Side-chain recognition between a minibinder and small, acid-soluble spore protein N

The target is small, acid-soluble spore protein N from Bacillaceae, and the sequence used here may represent one domain of it: MPYNKNKQQAFQAAQQAYVQLEEAFQQLDEESPDYGHQSKEAHEELNEAEQIIQKAYIVASEHQKRQLDSYSQELAQRKSDLI

The site is largely helical and rich in glutamine, with a few hydrophobic and charged side chains among the amides. Facing it is a 94-residue minibinder with this starting sequence: SFKERQRKEAVGVIRRRLKGMNMSEEDKEAIVEQGEKADYSLILFYLLNFARRNGPEQREKAKELFEYLIPLVEDEDDREFSKENFKEVFGESV

Modelled complex:
């Protein structure tokens, strides 16, 4: 395999965390009796995703950094909307 | 341009394939949005998650869309890594 596995594993973890977070936000329902619990879990997943993205950024290629910047911008928007 | 026509064609395929998949409209639009950004490798992770949560008919639909998208992933390392993810989840090589 001609690729750096540690770099690709970190990038994969960031993409997986982003997708999982987006799915959690899609399930939020302010009218649900579970909203408080769902919102708290989404906030925790957001914090985890930010950490994973920051770690991946350190070793990412230039192309991957542009993708990670896009994910970070979306997470910042989601964080703002959550509060 | 050629890349822009390719992206528009890909978005059309994505929308058509998603119609038969058991996911919310919100999830489908999140995937389409990534196609509009040409972030095909991110869509592959949506499909991996979907495949893990669904039975054989729905997994096959995810597999088929995955196969369509892999050659569109421009970064060779991302593309090769995606092929390994495919094998892990679907049990066969792309």
């Amino acid at each position: 395999m001609p690729y750096n596995k540690n770099k690709q594993q970190a990038f994969q973890a960031a993409q997986q965390a982003y997708v999982q977070l987006e799915e959690a936000f899609q399930q939020l329902d302010e009218e649900s009796p579970d909203y408080g619990h769902q919102s708290k879990e989404a906030h925790e997943e957001l914090n985890e995703a930010e950490q994973i993205i920051q770690k991946a950024y350190i070793v990412a290629s230039e192309h991957q950094k542009r993708q990670l910047d896009s994910y970070s911008q979306e997470l910042a928007q989601r964080k703002s909307d959550l509060i | 341009s050629f890349k822009e026509r390719q992206r528009k064609e890909a978005v059309g395929v994505i929308r058509r394939r998603l119609k038969g998949m058991n996911m919310s409209e919100e999830d489908k639009e999140a995937i389409v949005e990534q196609g509009e950004k040409a972030d095909y490798s991110l869509i592959l992770f949506y499909l991996l998650n979907f495949a893990r949560r669904n039975g054989p008919e729905q997994r096959e639909k995810a597999k088929e869309l995955f196969e369509y998208l892999i050659p569109l992933v421009e970064d060779e390392d991302d593309r090769e890594f995606s092929k390994e993810n495919f094998k892990e989840v679907f049990g066969e090589s792309v």

All structures and binding effects described here are model predictions, and experiments might show something different.

At the start, helix 3 of the binder lies against the target from Q12 to E23, and the loop just before it reaches target Q67 and Y71. Binder helix 5 covers the stretch from target Y3 to Q12, while helix 2 touches target Q26. Each mutant is made from the incumbent, the best design so far, and compared with it.

For the D77S mutant, the predicted strength of binding shrinks sharply. D77, in binder helix 5, rests against target Y3 and Q8 and forms a salt bridge with target K7. Serine is shorter and uncharged, so it may sacrifice both fit and attraction, but the mutant yields no reliable bound structure in which to check this. D77 stays.

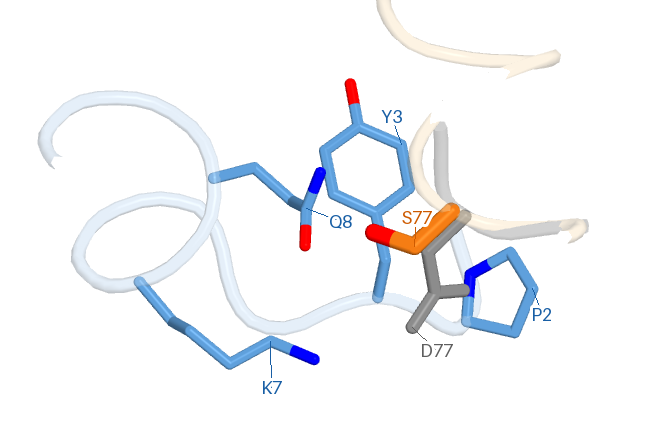
D77S is overlaid on the earlier design's pose, with the old side chain in gray, the new one in orange and target P2, Y3, K7 and Q8 in blue. In every panel, a dashed line is a polar contact in that particular model; only those that persist from model to model count as bonds in the text.

The helix 2 change E26R in the binder is predicted to strengthen binding greatly. Glutamate merely lies against target Q26, whereas arginine keeps that contact and donates a hydrogen bond to the same residue's backbone. A positive charge may also suit a target helix that carries E22 and E23. The salt bridge from binder D77 to target K7 disappears despite the gain, which suggests that this bridge alone does not explain D77S. E26R is carried forward.

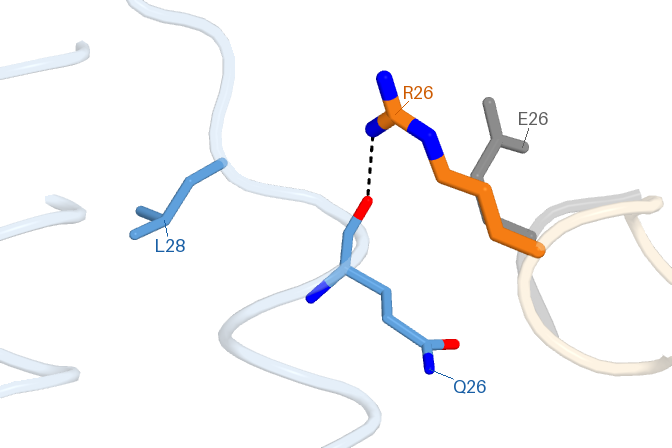
E26R is shown with target Q26 and L28.

If the binder is changed by L42Q, it is expected to bind far less strongly. L42 projects from helix 3 into a patch formed by target Q15, Y18, V19 and Y71. The mutant cannot be placed on the target with confidence. A likely reason is that glutamine brings an amide, which is costly to strip of water, into a mostly nonpolar setting. Leucine is retained.

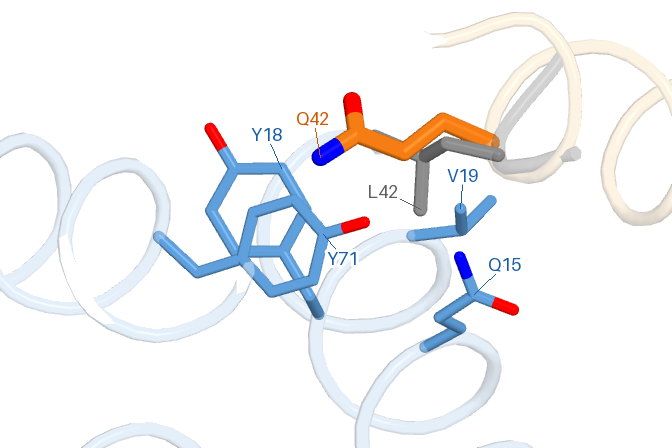
L42Q is overlaid on the earlier design's pose among target Q15, Y18, V19 and Y71.

For the F81Q mutant, the modelled strength of binding persists. In the incumbent, this helix 5 phenylalanine leans on target Q8 and Q12. Glutamine keeps the Q12 contact and trades Q8 for packing and a hydrogen bond with target Y3. The exchange appears roughly even, and the incumbent keeps F81.

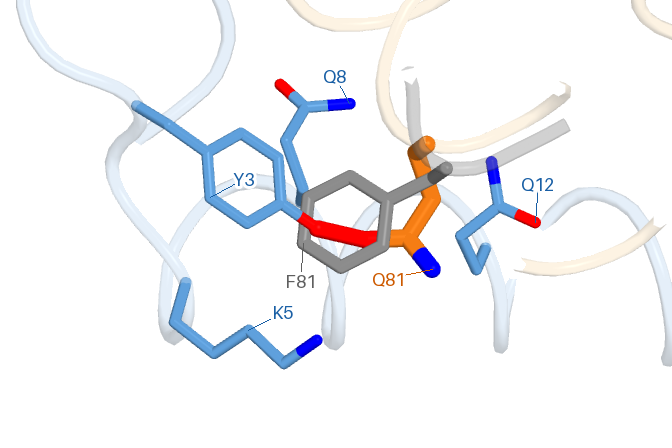
F81Q is shown with target Y3, K5, Q8 and Q12.

The helix 3 change R53Y in the binder weakens predicted binding. Arginine forms a salt bridge with target E23, while tyrosine finds no lasting partner. Along the same helix, binder L42 loses target V19 and binder F45 loses target Q15. Gains elsewhere, including a hydrogen bond from binder D75 to target S61, apparently fail to replace the charge pair and the packing. R53 stays.

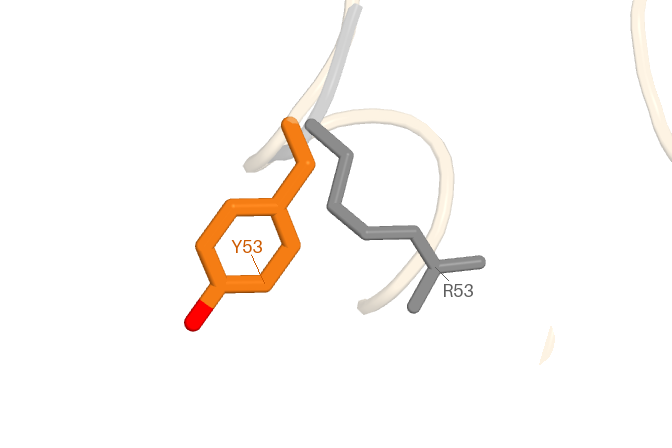
R53Y is shown with the old binder overlaid on the new pose and no target residue near enough to draw.

With N85L, the binder is expected to bind about as strongly as before. N85, in helix 5, hydrogen-bonds to target Q12 in the starting design but only grazes it in the incumbent, and leucine does no more. So marginal a contact seems to offer little to lose. The change is not adopted.

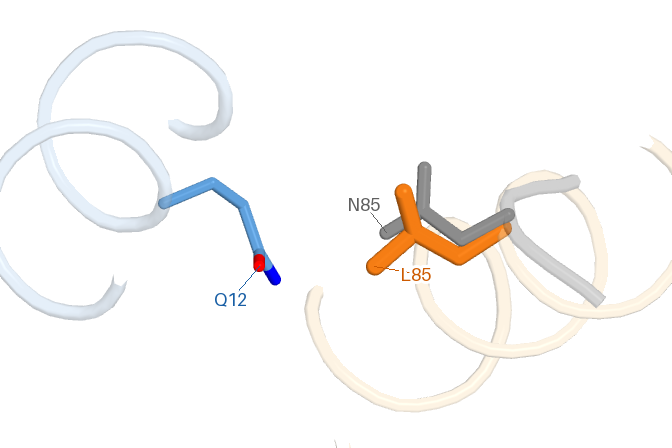
N85L is shown beside target Q12.

For the N85E mutant, the computed strength of binding shrinks. Glutamate turns the glancing contact with target Q12 into a hydrogen bond, and the binder also gains contacts with target K7, S61 and H63. Binder K37 loses its hydrogen bond to target S70, but that also happens without penalty in F81Q. The contacts do not explain this result, and N85 remains.

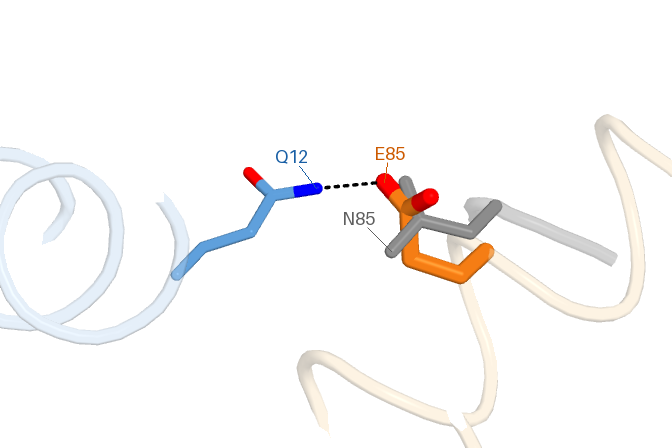
N85E is shown beside target Q12.

The aromatic substitution R26Y in the binder is predicted to weaken binding. Tyrosine still lies against target Q26 and forms hydrogen bonds with target E22 and R78, but it gives up the bond to the Q26 backbone. Since both glutamate and tyrosine fall short of arginine, that backbone bond, the positive charge or both probably matter here. The incumbent keeps R26.

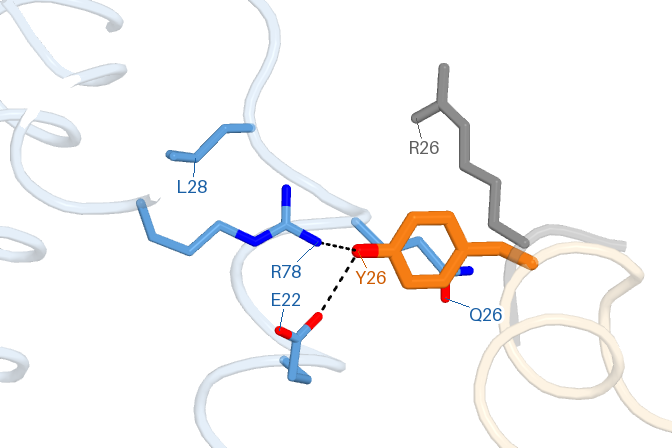
R26Y is shown with target E22, Q26, L28 and R78.

If the binder is changed by D39V, it is expected to bind far less strongly. From the loop before helix 3, D39 nestles against target Q67 and Y71 and hydrogen-bonds to both. A carboxylate is a good acceptor for amide and phenol donors, a role that valine's side chain cannot fill. This is the probable cause, although no dependable complex emerges for the mutant. D39 is retained.

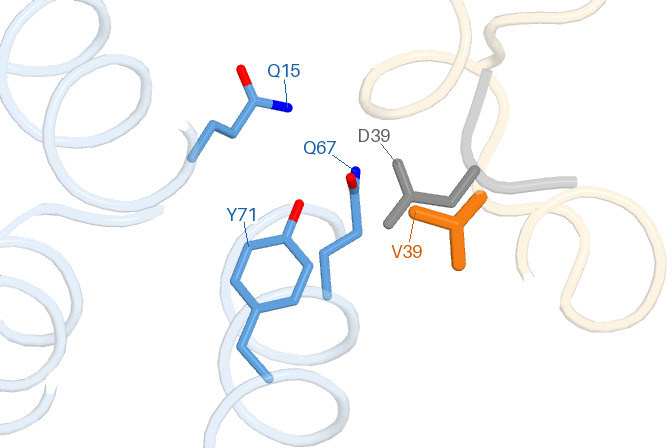
D39V is shown with target Q15, Q67 and Y71.

For the F45V mutant, the predicted strength of binding grows markedly. F45, in binder helix 3, spreads over target Q12, Q15, Q16 and V19, and valine keeps all but Q12. Meanwhile binder N49 gains a hydrogen bond to target Q16, binder F81 reaches target Q9, and binder D77 recovers its salt bridge with target K7. The bond from binder K37 to target S70 is lost. The smaller side chain may let the helices settle together in a way the ring hinders. F45V joins E26R in the incumbent.

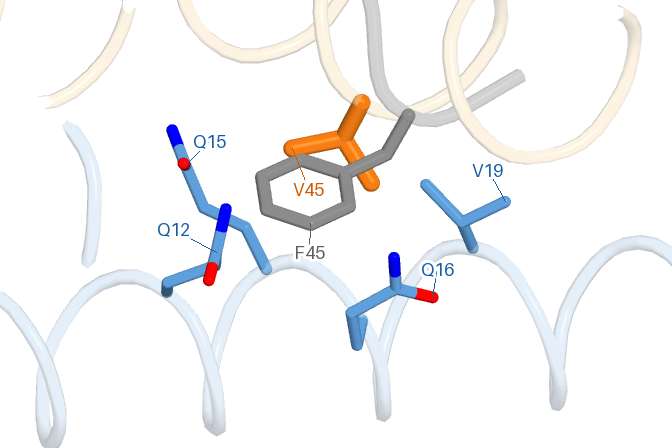
F45V is shown with target Q12, Q15, Q16 and V19.

The charge reversal E80R in the binder leaves modelled binding essentially as it is. Either side chain at this helix 5 position rests on target Y3, which suggests a contact indifferent to the sign of the charge. Binder D78 loses touch with target F11 at no evident cost. E80 stays.

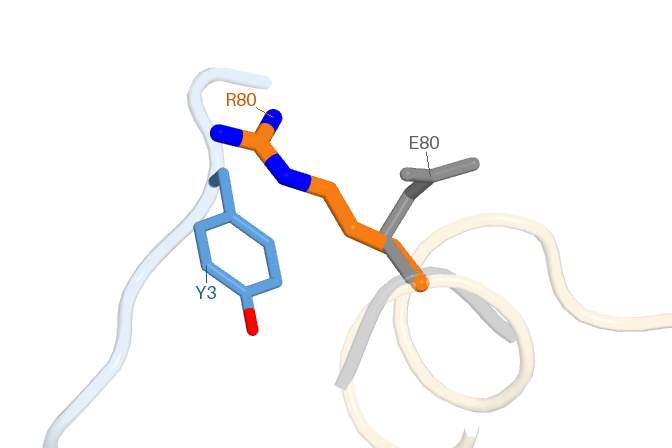
E80R is shown beside target Y3.

With E84Y, the binder is expected to bind about as strongly as the incumbent. E84, also in helix 5, lies against target Y3 and hydrogen-bonds to it, whereas tyrosine makes no persistent contact. The lost bond may be worth little because water can satisfy the same groups. The change is set aside.

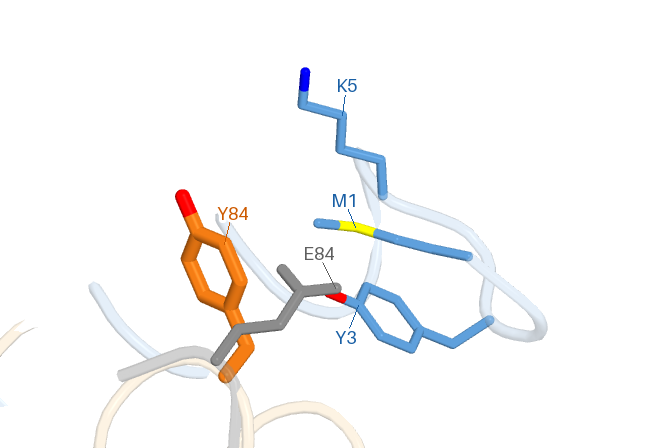
E84Y is shown with target M1, Y3 and K5.

For the F81L mutant, the computed strength of binding shrinks. The binder's ring now spans target Y3, Q8, Q9 and Q12, while leucine reaches only Q8 and Q12. Binder D78 also shifts a hydrogen bond from target Q8 to Q67, and binder D39 loses its packing against target Y71. Glutamine is tolerated here in an earlier incumbent, so a ring may not be essential. Leucine perhaps fares worse because it offers neither the ring's breadth nor glutamine's bond to target Y3. F81 remains.

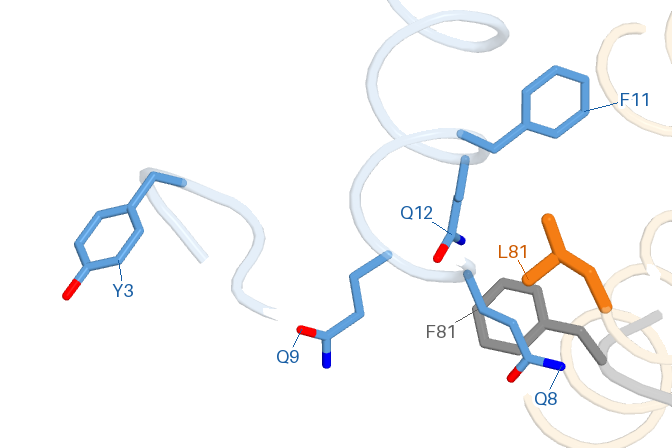
F81L is shown with target Y3, Q8, Q9, F11 and Q12.

The helix 3 change N49T in the binder leaves predicted binding about level. Asparagine hydrogen-bonds to target Q16, while threonine only brushes target V19 and E23. Binder L42 loses target V19, but binder D27 no longer sits near the like charge of target E23, so loss and relief may cancel. The Q16 bond thus seems unlikely to account for the whole benefit of F45V. N49 is kept.

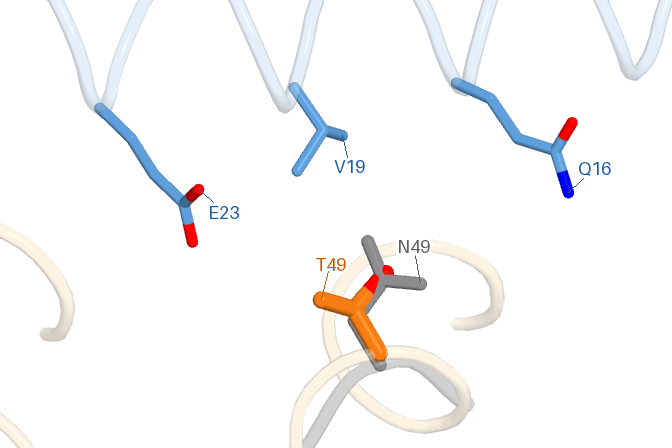
N49T is shown with target Q16, V19 and E23.

If the binder is changed by S82K, it is expected to bind more strongly. Serine at this helix 5 position has no regular contact with the target. Lysine is long enough to lie along target Q12 and donate hydrogen bonds to both Q12 and Q15, which plausibly explains the gain. Elsewhere, binder V45 exchanges target V19 for Q12, and binder D75 pairs with target K7 and touches target Q64. Binder S41 and D78 lose hydrogen bonds to target Q67 and Q64, respectively. S82K enters the incumbent.

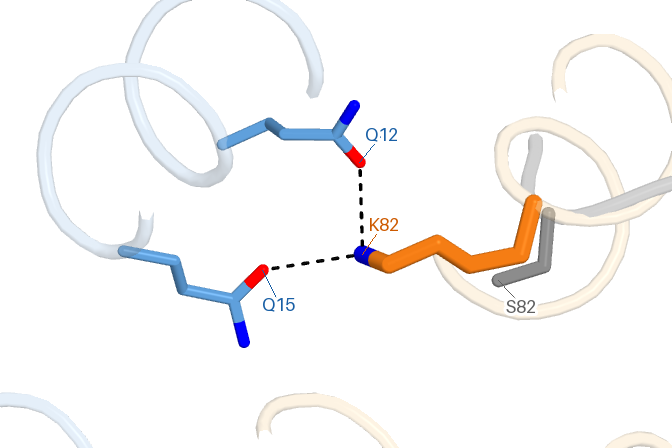
S82K is shown with target Q12 and Q15.

For the D39T mutant, the predicted strength of binding shrinks. Threonine has a hydroxyl, yet it keeps none of the loop aspartate's contacts with target Q67 and Y71. Binder R26 also loses its backbone bond to target Q26, binder K37 its salt bridge with target E74, and binder V45 its contact with target Q12. Together with D39V, this suggests that the carboxylate helps position the binder as a whole. D39 stays.

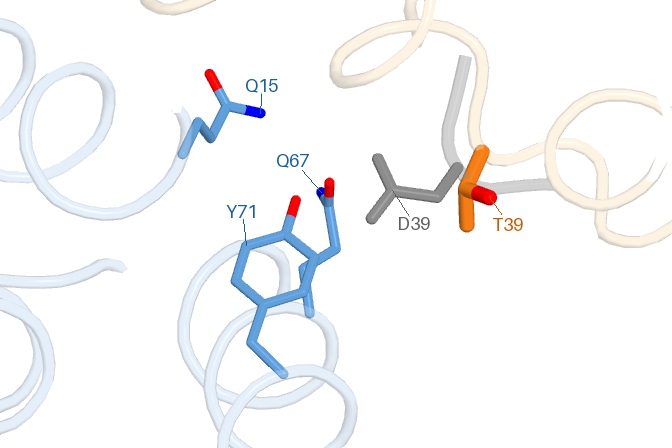
D39T is shown with target Q15, Q67 and Y71.

The best design of the series is E26R+F45V+S82K, which is predicted to bind far more strongly than the start and has a confidently modelled interface. Its sequence is: SFKERQRKEAVGVIRRRLKGMNMSERDKEAIVEQGEKADYSLILVYLLNFARRNGPEQREKAKELFEYLIPLVEDEDDREFKKENFKEVFGESV

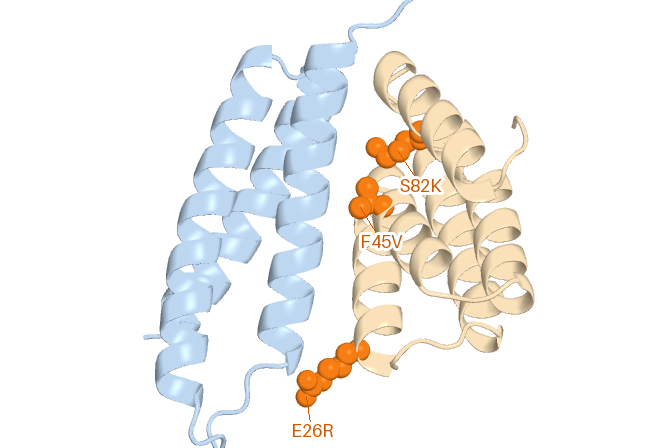
The whole final complex is shown with the target in pale blue, the binder in pale orange and the side chains that differ from the start as orange spheres.

Against this target, the predictions favor a compact hydrophobic center surrounded by well-placed polar groups. At the center, they favor leucine at binder position 42, against target Y18, V19 and Y71, and valine over the bulkier phenylalanine at 45. Around it, they favor aspartate at binder position 39 for target Q67 and Y71, and at 77 for target Y3, K7 and Q8. Long, positive side chains suit the binder at 26, where arginine reaches the target Q26 backbone, at 53, where arginine pairs with target E23, and at 82, where lysine engages target Q12 and Q15. Binder position 81 is well served by phenylalanine, with glutamine comparable in the one background tested.

Binder positions 49, 80 and 84 tolerate the changes tried, and 85 accepts leucine but fares worse with glutamate. The predictions also argue against giving the binder a polar amide at 42, valine or threonine at 39, serine at 77, tyrosine at 26 or 53, or leucine at 81.